The target was a winged helix-turn-helix transcriptional regulator from Comamonadaceae.

Target sequence: MKASAPKTRADSLKQPSPWDKLAADGHGLEVPDFLTTLVVNTGNALKRHVTLPYAREFGLSMAEWRILSVLAHAREIPFSRLVVAAATDKGQLSRMLRSMQERGLVKTVSEGAGSRKKVTCFVSPQGLKLYNQVMPIARKRQAEMIGHLSADERRVIYGALRRLQSLCGPQDEDSAWEE

Starting minibinder sequence: MDEEEREAFKDFLRDMEEKKGFSAMLKTFYYFYKDSKNPEDLLEVFREAQGEEALEAFLEYKREQ

Modelled complex:
Amino acid sequence: MKASAPKTRADSLKQPSPWDKLAADGHGLEVPDFLTTLVVNTGNALKRHVTLPYAREFGLSMAEWRILSVLAHAREIPFSRLVVAAATDKGQLSRMLRSMQERGLVKTVSEGAGSRKKVTCFVSPQGLKLYNQVMPIARKRQAEMIGHLSADERRVIYGALRRLQSLCGPQDEDSAWEE
Amino acid sequence: MDEEEREAFKDFLRDMEEKKGFSAMLKTFYYFYKDSKNPEDLLEVFREAQGEEALEAFLEYKREQ
Repeated sequence: MKASAPKTRADSLKQPSPWDKLAADGHGLEVPDFLTTLVVNTGNALKRHVTLPYAREFGLSMAEWRILSVLAHAREIPFSRLVVAAATDKGQLSRMLRSMQERGLVKTVSEGAGSRKKVTCFVSPQGLKLYNQVMPIARKRQAEMIGHLSADERRVIYGALRRLQSLCGPQDEDSAWEE
Repeated sequence: MDEEEREAFKDFLRDMEEKKGFSAMLKTFYYFYKDSKNPEDLLEVFREAQGEEALEAFLEYKREQ
């Protein structure tokens, strides 16, 4: 039995790409190779392959896991900020929080009256317990997926993603896209 | 409340005090306390996390609500 020569992941970084000789007006760039197309499709595939299995194992949808993880990290957060952090609309978030509160995972508190009412969202003790149970599994699954990348690939992709996020800035609560 | 929930809540209260201060922690605990079906259990968890002097401060805060 003959062992194959070691394969390096540097070969994928040296392959030509449609971004190598990108014209200023983007001439010739096709939609499947758009930055946004690749990032969105990859993100969705990772959510289905990595996140969904461990969230579902604990009876959580991907959206519920996201809400729980934001609340567990923040301990408390205004509803308006949670809408941004969960990347969802107010109506959907309100329904999910109500369901999660019925399960004892979160608590919402209203202060003030009328149009000045402010809603604050908290993780509950039961919610924090659940979060602590999921996290070791979540970390392991994330590390396994990242482990398929070479050391160079990890460094490049992490740096590039953080730079793109910085260029786009934080999500604006008052964005032109109203729910 | 089981042992894991108790430890998580004690950690939550300590973290809240460290990050937001004692008054904010009391206000937050009151929100959980007033809706609790077992408030005596929560008072014991609070005492374990914050101590007897803090519990007395909470009871005074509660009376003012």

Nothing here was measured: the structures were predicted, and every binding outcome was inferred from them.

## Trial 1: K27R

K27R, in the binder's second helix, came out ahead of the starting design in the prediction. The lysine had formed a salt bridge with target E111, whereas the arginine paired with target E76. Arginine keeps the positive charge but spreads it over a broader group with longer reach, which may have suited the new partner. The K27R design became the baseline.

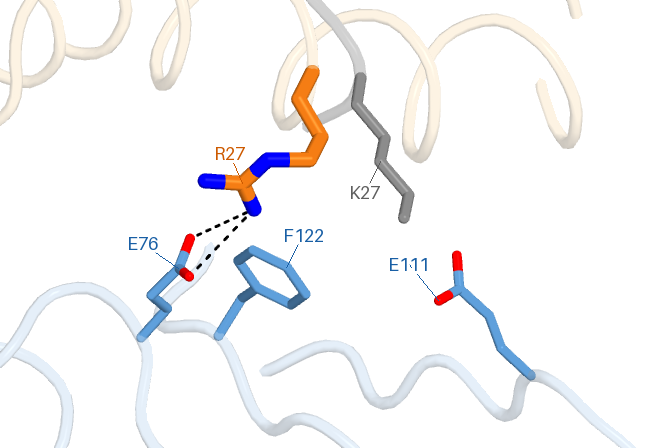
K27R near target E76, E111 and F122, with the old side chain in gray, the new one in orange and target residues in blue. Dashes in these pictures mark polar contacts in a single prediction; the discussion ignores those that don't recur across predictions.

## Trial 2: Y31F

Y31F, also in helix 2, was computed to be strongly unfavorable. The ring still lay against target V109, E111 and F122, but without its hydroxyl it could no longer hydrogen-bond to E111. That loss may have mattered in this design, although a single comparison could not establish that the bond was essential. The baseline kept Y31.

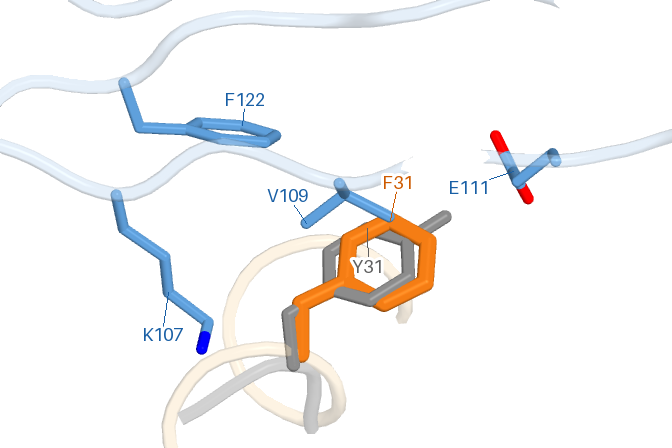
Y31F with target K107, V109, E111 and F122.

## Trial 3: A8I

The helix 1 mutation A8I left the prediction essentially unchanged. Alanine had only grazed target P125, Q126 and K129, and the larger isoleucine settled against them. The added contact brought no evident benefit, so the mutation was not carried forward.

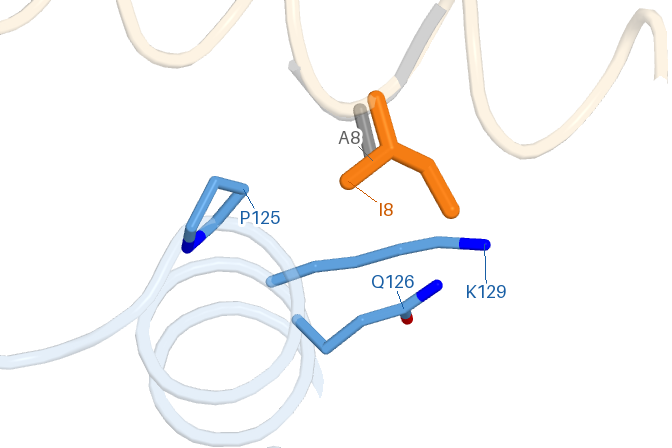
A8I beside target P125, Q126 and K129.

## Trial 4: D15F

D15F, in helix 1, was predicted to weaken binding considerably. Aspartate had made a salt bridge with target R75 and touched target L128, while phenylalanine only leaned on R75. The binder also shifted: its F12 left target S124 and P125 and met R75, and its M16 lost contact with R75. New contacts from binder D2 and E5 to target K129 did not compensate. The lost charge pair had probably helped hold the helix in place, and D15 was retained.

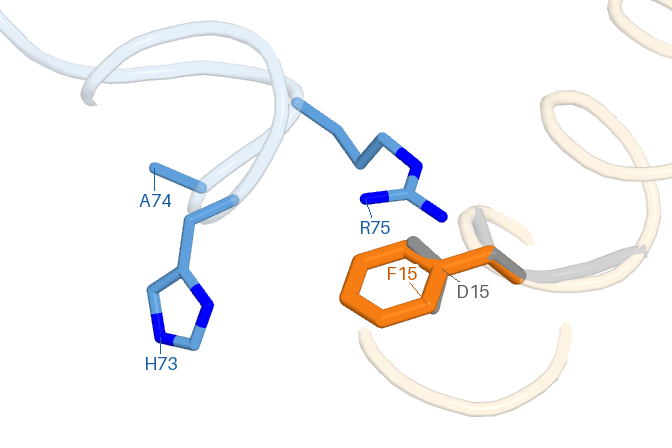
D15F near target H73, A74 and R75, with the old binder laid onto the new pose.

## Trial 5: F32A

With F32A in helix 2, the design fell far behind the baseline in the prediction. The phenyl ring had rested on target K107, S124 and P125. Once it was cut back to a methyl group, the binder could not be placed on the target with confidence, suggesting that the ring served as an anchor. The mutation was dropped.

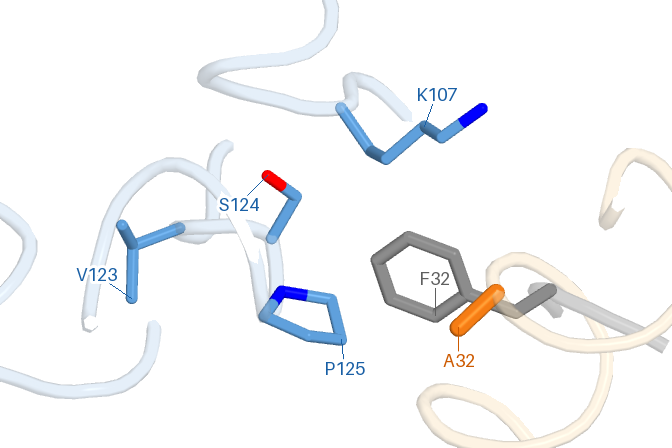
F32A with target K107, V123, S124 and P125.

## Trial 6: F12H

The predicted effect of F12H, in helix 1, was strongly negative. Phenylalanine had covered a largely nonpolar patch formed by target V123, S124, P125 and L128. Histidine kept only L128 from that patch and turned to target R75, making a hydrogen bond. Binder D15 lost its contact with L128, while the start of the helix gained contacts with target Q126 and K129. A smaller, more polar ring seemed a poor match for the patch, and F12 stayed.

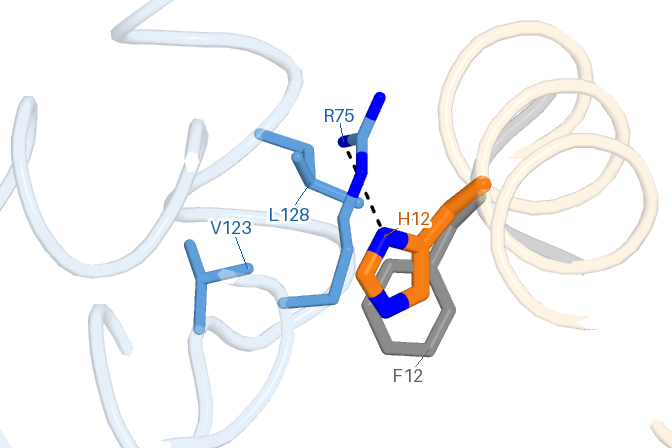
F12H near target R75, V123 and L128, with the old binder superimposed on the new pose.

## Trial 7: D15K

The charge reversal D15K underperformed the baseline in silico by a wide margin. In place of the salt bridge, it put a positive charge next to the positive target R75. Binder F12 again slipped off target S124 and P125, and binder R27 lost its bridge to target E76, although binder M1 and D2 picked up contacts. Together with D15F, this pointed to a preference for an acidic side chain at position 15. The baseline was unchanged.

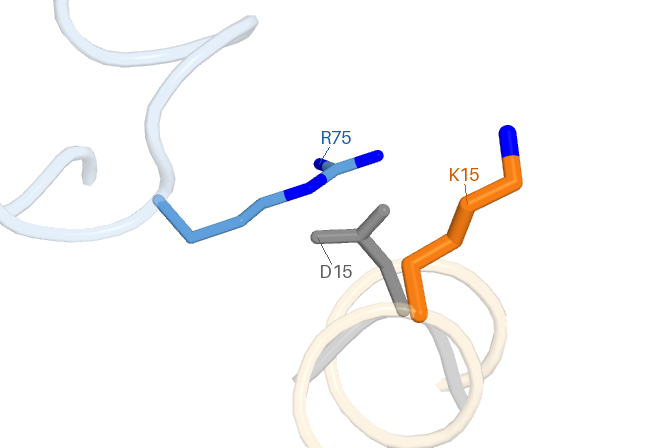
D15K beside target R75, with the old binder overlaid on the new pose.

## Trial 8: F12L

F12L was computed to be highly unfavorable. Leucine preserved the hydrophobic character but reached only target P125, giving up V123, S124 and L128. A new contact between binder A8 and target P125 did not make up the difference. Hydrophobicity alone was apparently insufficient without the breadth of the phenyl ring, and the mutation was set aside.

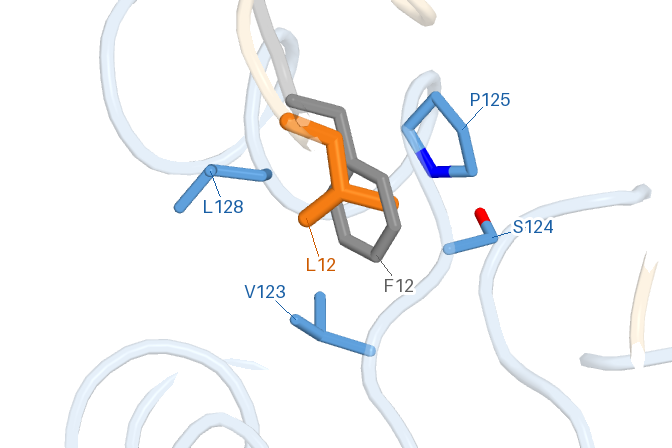
F12L with target V123, S124, P125 and L128.

## Trial 9: K19H

K19H, in helix 1, was predicted to strengthen binding. The lysine had held its positive charge close to target R75. Histidine, mostly uncharged at neutral pH, lay against that arginine and formed a hydrogen bond with it. The gain could have come from relieving the repulsion, from the new contacts, or from both. K19H joined K27R in the baseline.

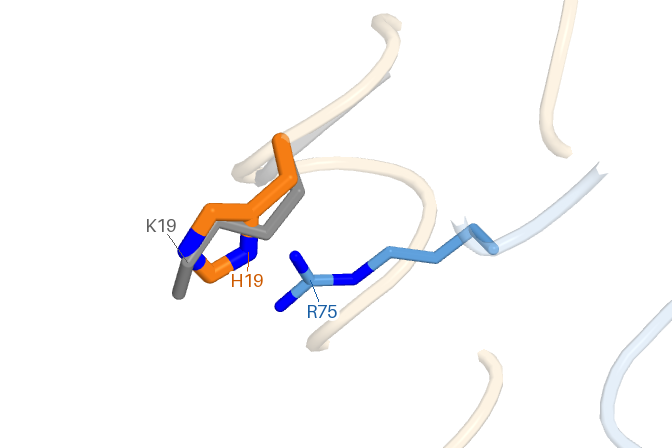
K19H next to target R75.

## Trial 10: F12Y

F12Y came out far behind the new baseline in the prediction. Tyrosine kept the contacts with target V123, S124, P125 and L128 and added a hydrogen bond to the V123 backbone, while binder H19 lost its hydrogen bond to target R75. That loss, or the cost of fitting a hydroxyl into a largely nonpolar site, may have contributed, but the contacts did not readily explain so large a drop. Phenylalanine was kept.

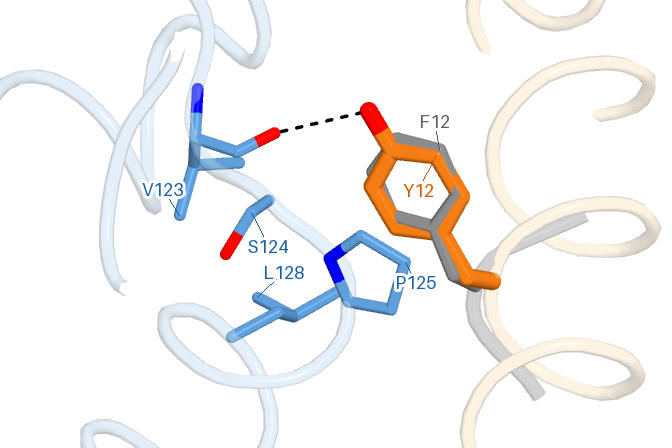
F12Y among target V123, S124, P125 and L128.

## Trial 11: F32V

For F32V, the predicted effect was large and negative. As with alanine, no reliable bound arrangement emerged once the ring that met target K107, S124 and P125 was gone. Valine is hydrophobic but short and branched, and it probably could not span the same surface. It was not adopted.

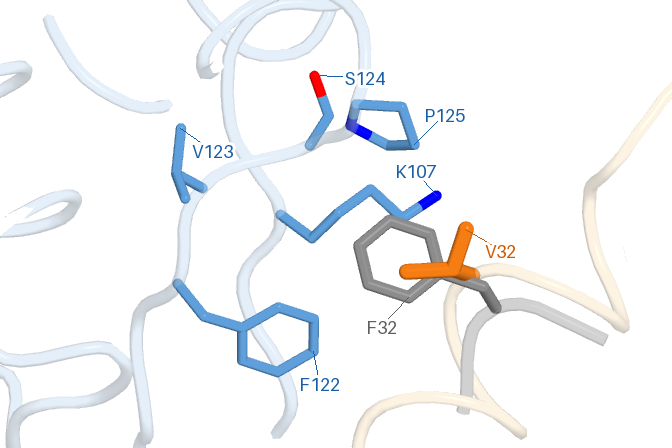
F32V with target K107, F122, V123, S124 and P125.

## Trial 12: F32Y

The conservative mutation F32Y markedly underperformed in silico. Tyrosine stayed in contact with target K107 and P125 but lost S124. The added hydroxyl may have kept the ring from seating as phenylalanine did, though the contact change was modest for such an outcome. Aromatic character alone did not seem to satisfy this position, and the baseline retained F32.

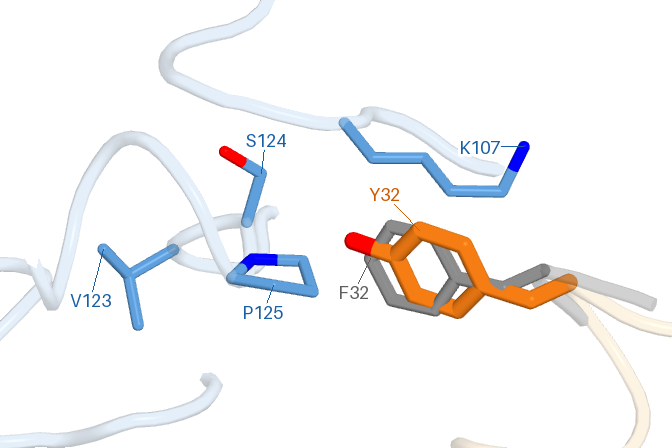
F32Y near target K107, V123, S124 and P125.

## Trial 13: F12M

F12M was predicted to weaken binding substantially. Methionine reached target P125 and L128 but not V123 or S124. Like leucine, it covered only part of the patch, consistent with a need for a broad, flat, nonpolar side chain. The mutation was discarded.

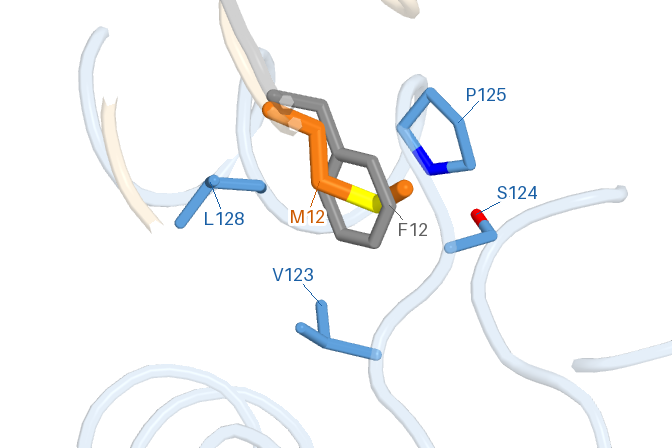
F12M with target V123, S124, P125 and L128.

## Trial 14: M16I

M16I, in helix 1, outperformed the baseline in silico. Both side chains rested against target R75, so the contacts did not explain the gain. One possibility was that the less flexible isoleucine gave up less freedom when lying against the arginine. M16I was carried forward with K19H and K27R.

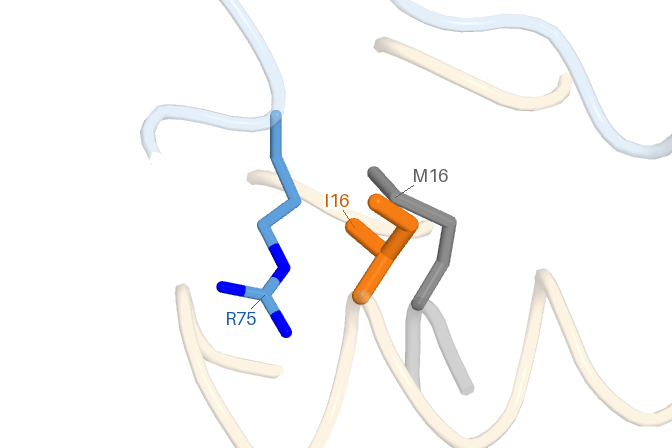
M16I beside target R75.

## Trial 15: A8I

Tried on the updated baseline, A8I was computed to be about neutral. Isoleucine again turned a glancing approach to target P125, Q126 and K129 into fuller contact, and this time binder E4 no longer nestled against K129. Extra bulk at position 8 had helped in neither background, so alanine remained.

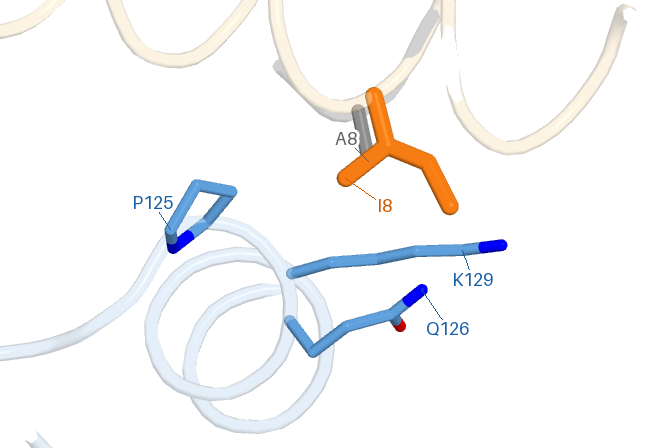
A8I with target P125, Q126 and K129.

## Trial 16: Y31F

Y31F, now in a design carrying K19H and M16I, came out roughly level with the baseline in the prediction. As in trial 2, the hydrogen bond to target E111 disappeared while the ring lay against target V109, E111 and F122. The earlier large penalty did not recur, and the local contacts did not show why. The helix 1 mutations may have made the interface less dependent on this bond, but their separate roles were not tested. With no gain from the change, Y31 was kept.

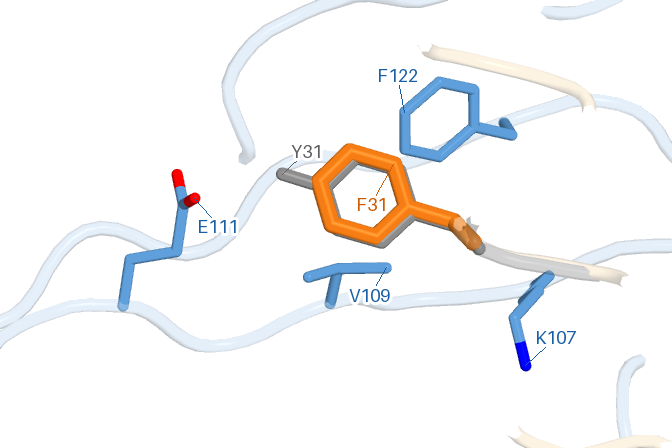
Y31F near target K107, V109, E111 and F122.

## Trial 17: F12E

F12E had a strongly negative predicted effect. With glutamate in place of the ring that had covered target V123, S124, P125 and L128, the binder's position on the target became uncertain. Losing the ring and bringing a charge to a largely nonpolar patch were both likely costs. The mutation was not kept.

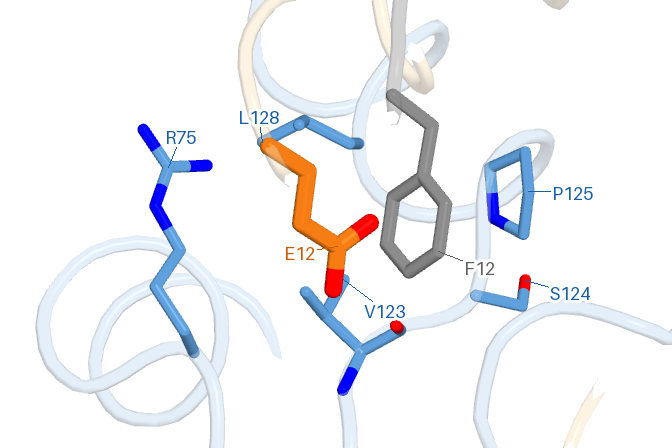
F12E with target R75, V123, S124, P125 and L128.

## The resulting design

The best design carried M16I, K19H and K27R. It came out far ahead of the starting design in the prediction, and its interface was modelled with confidence.

Final sequence: MDEEEREAFKDFLRDIEEHKGFSAMLRTFYYFYKDSKNPEDLLEVFREAQGEEALEAFLEYKREQ

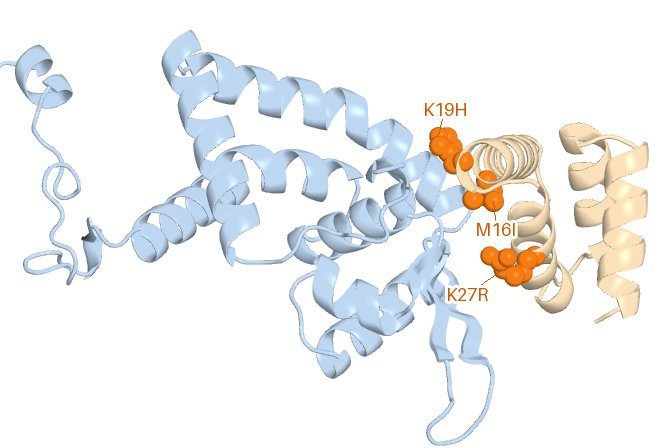
The whole final complex, with the target in pale blue, the binder in pale orange and the side chains changed by M16I, K19H and K27R as orange spheres.

## What the predictions favored

The predictions favored phenylalanine at binder positions 12 and 32, both meeting the target around S124 and P125. F12 also covered target V123 and L128, and F32 reached target K107. Every replacement tried was far worse: histidine, leucine, methionine, tyrosine or glutamate at 12, and alanine, valine or tyrosine at 32. Both sites appeared to need a full, nonpolar ring with no added hydroxyl.

Around target R75, the favored binder residues were an aspartate at 15 for the salt bridge, an isoleucine at 16 for nonpolar contact, and a histidine at 19 for a hydrogen bond without charge repulsion. Arginine was preferred to lysine at binder position 27, where it paired with target E76. Salt bridges from binder E4 to target K129 and from binder D35 to target K107 were also present, as were contacts from binder F9, K20 and T28, but none of these positions was varied.

At binder position 31, an aromatic ring lay over target V109 and F122, and tyrosine was the safer choice because removing its hydroxyl was costly in one background and neutral in another. Isoleucine at position 8 offered nothing over alanine. Above all, the predictions argued against altering either phenylalanine anchor, giving up the acid at 15, or placing lysine at 15 or 19, close to the charge of target R75.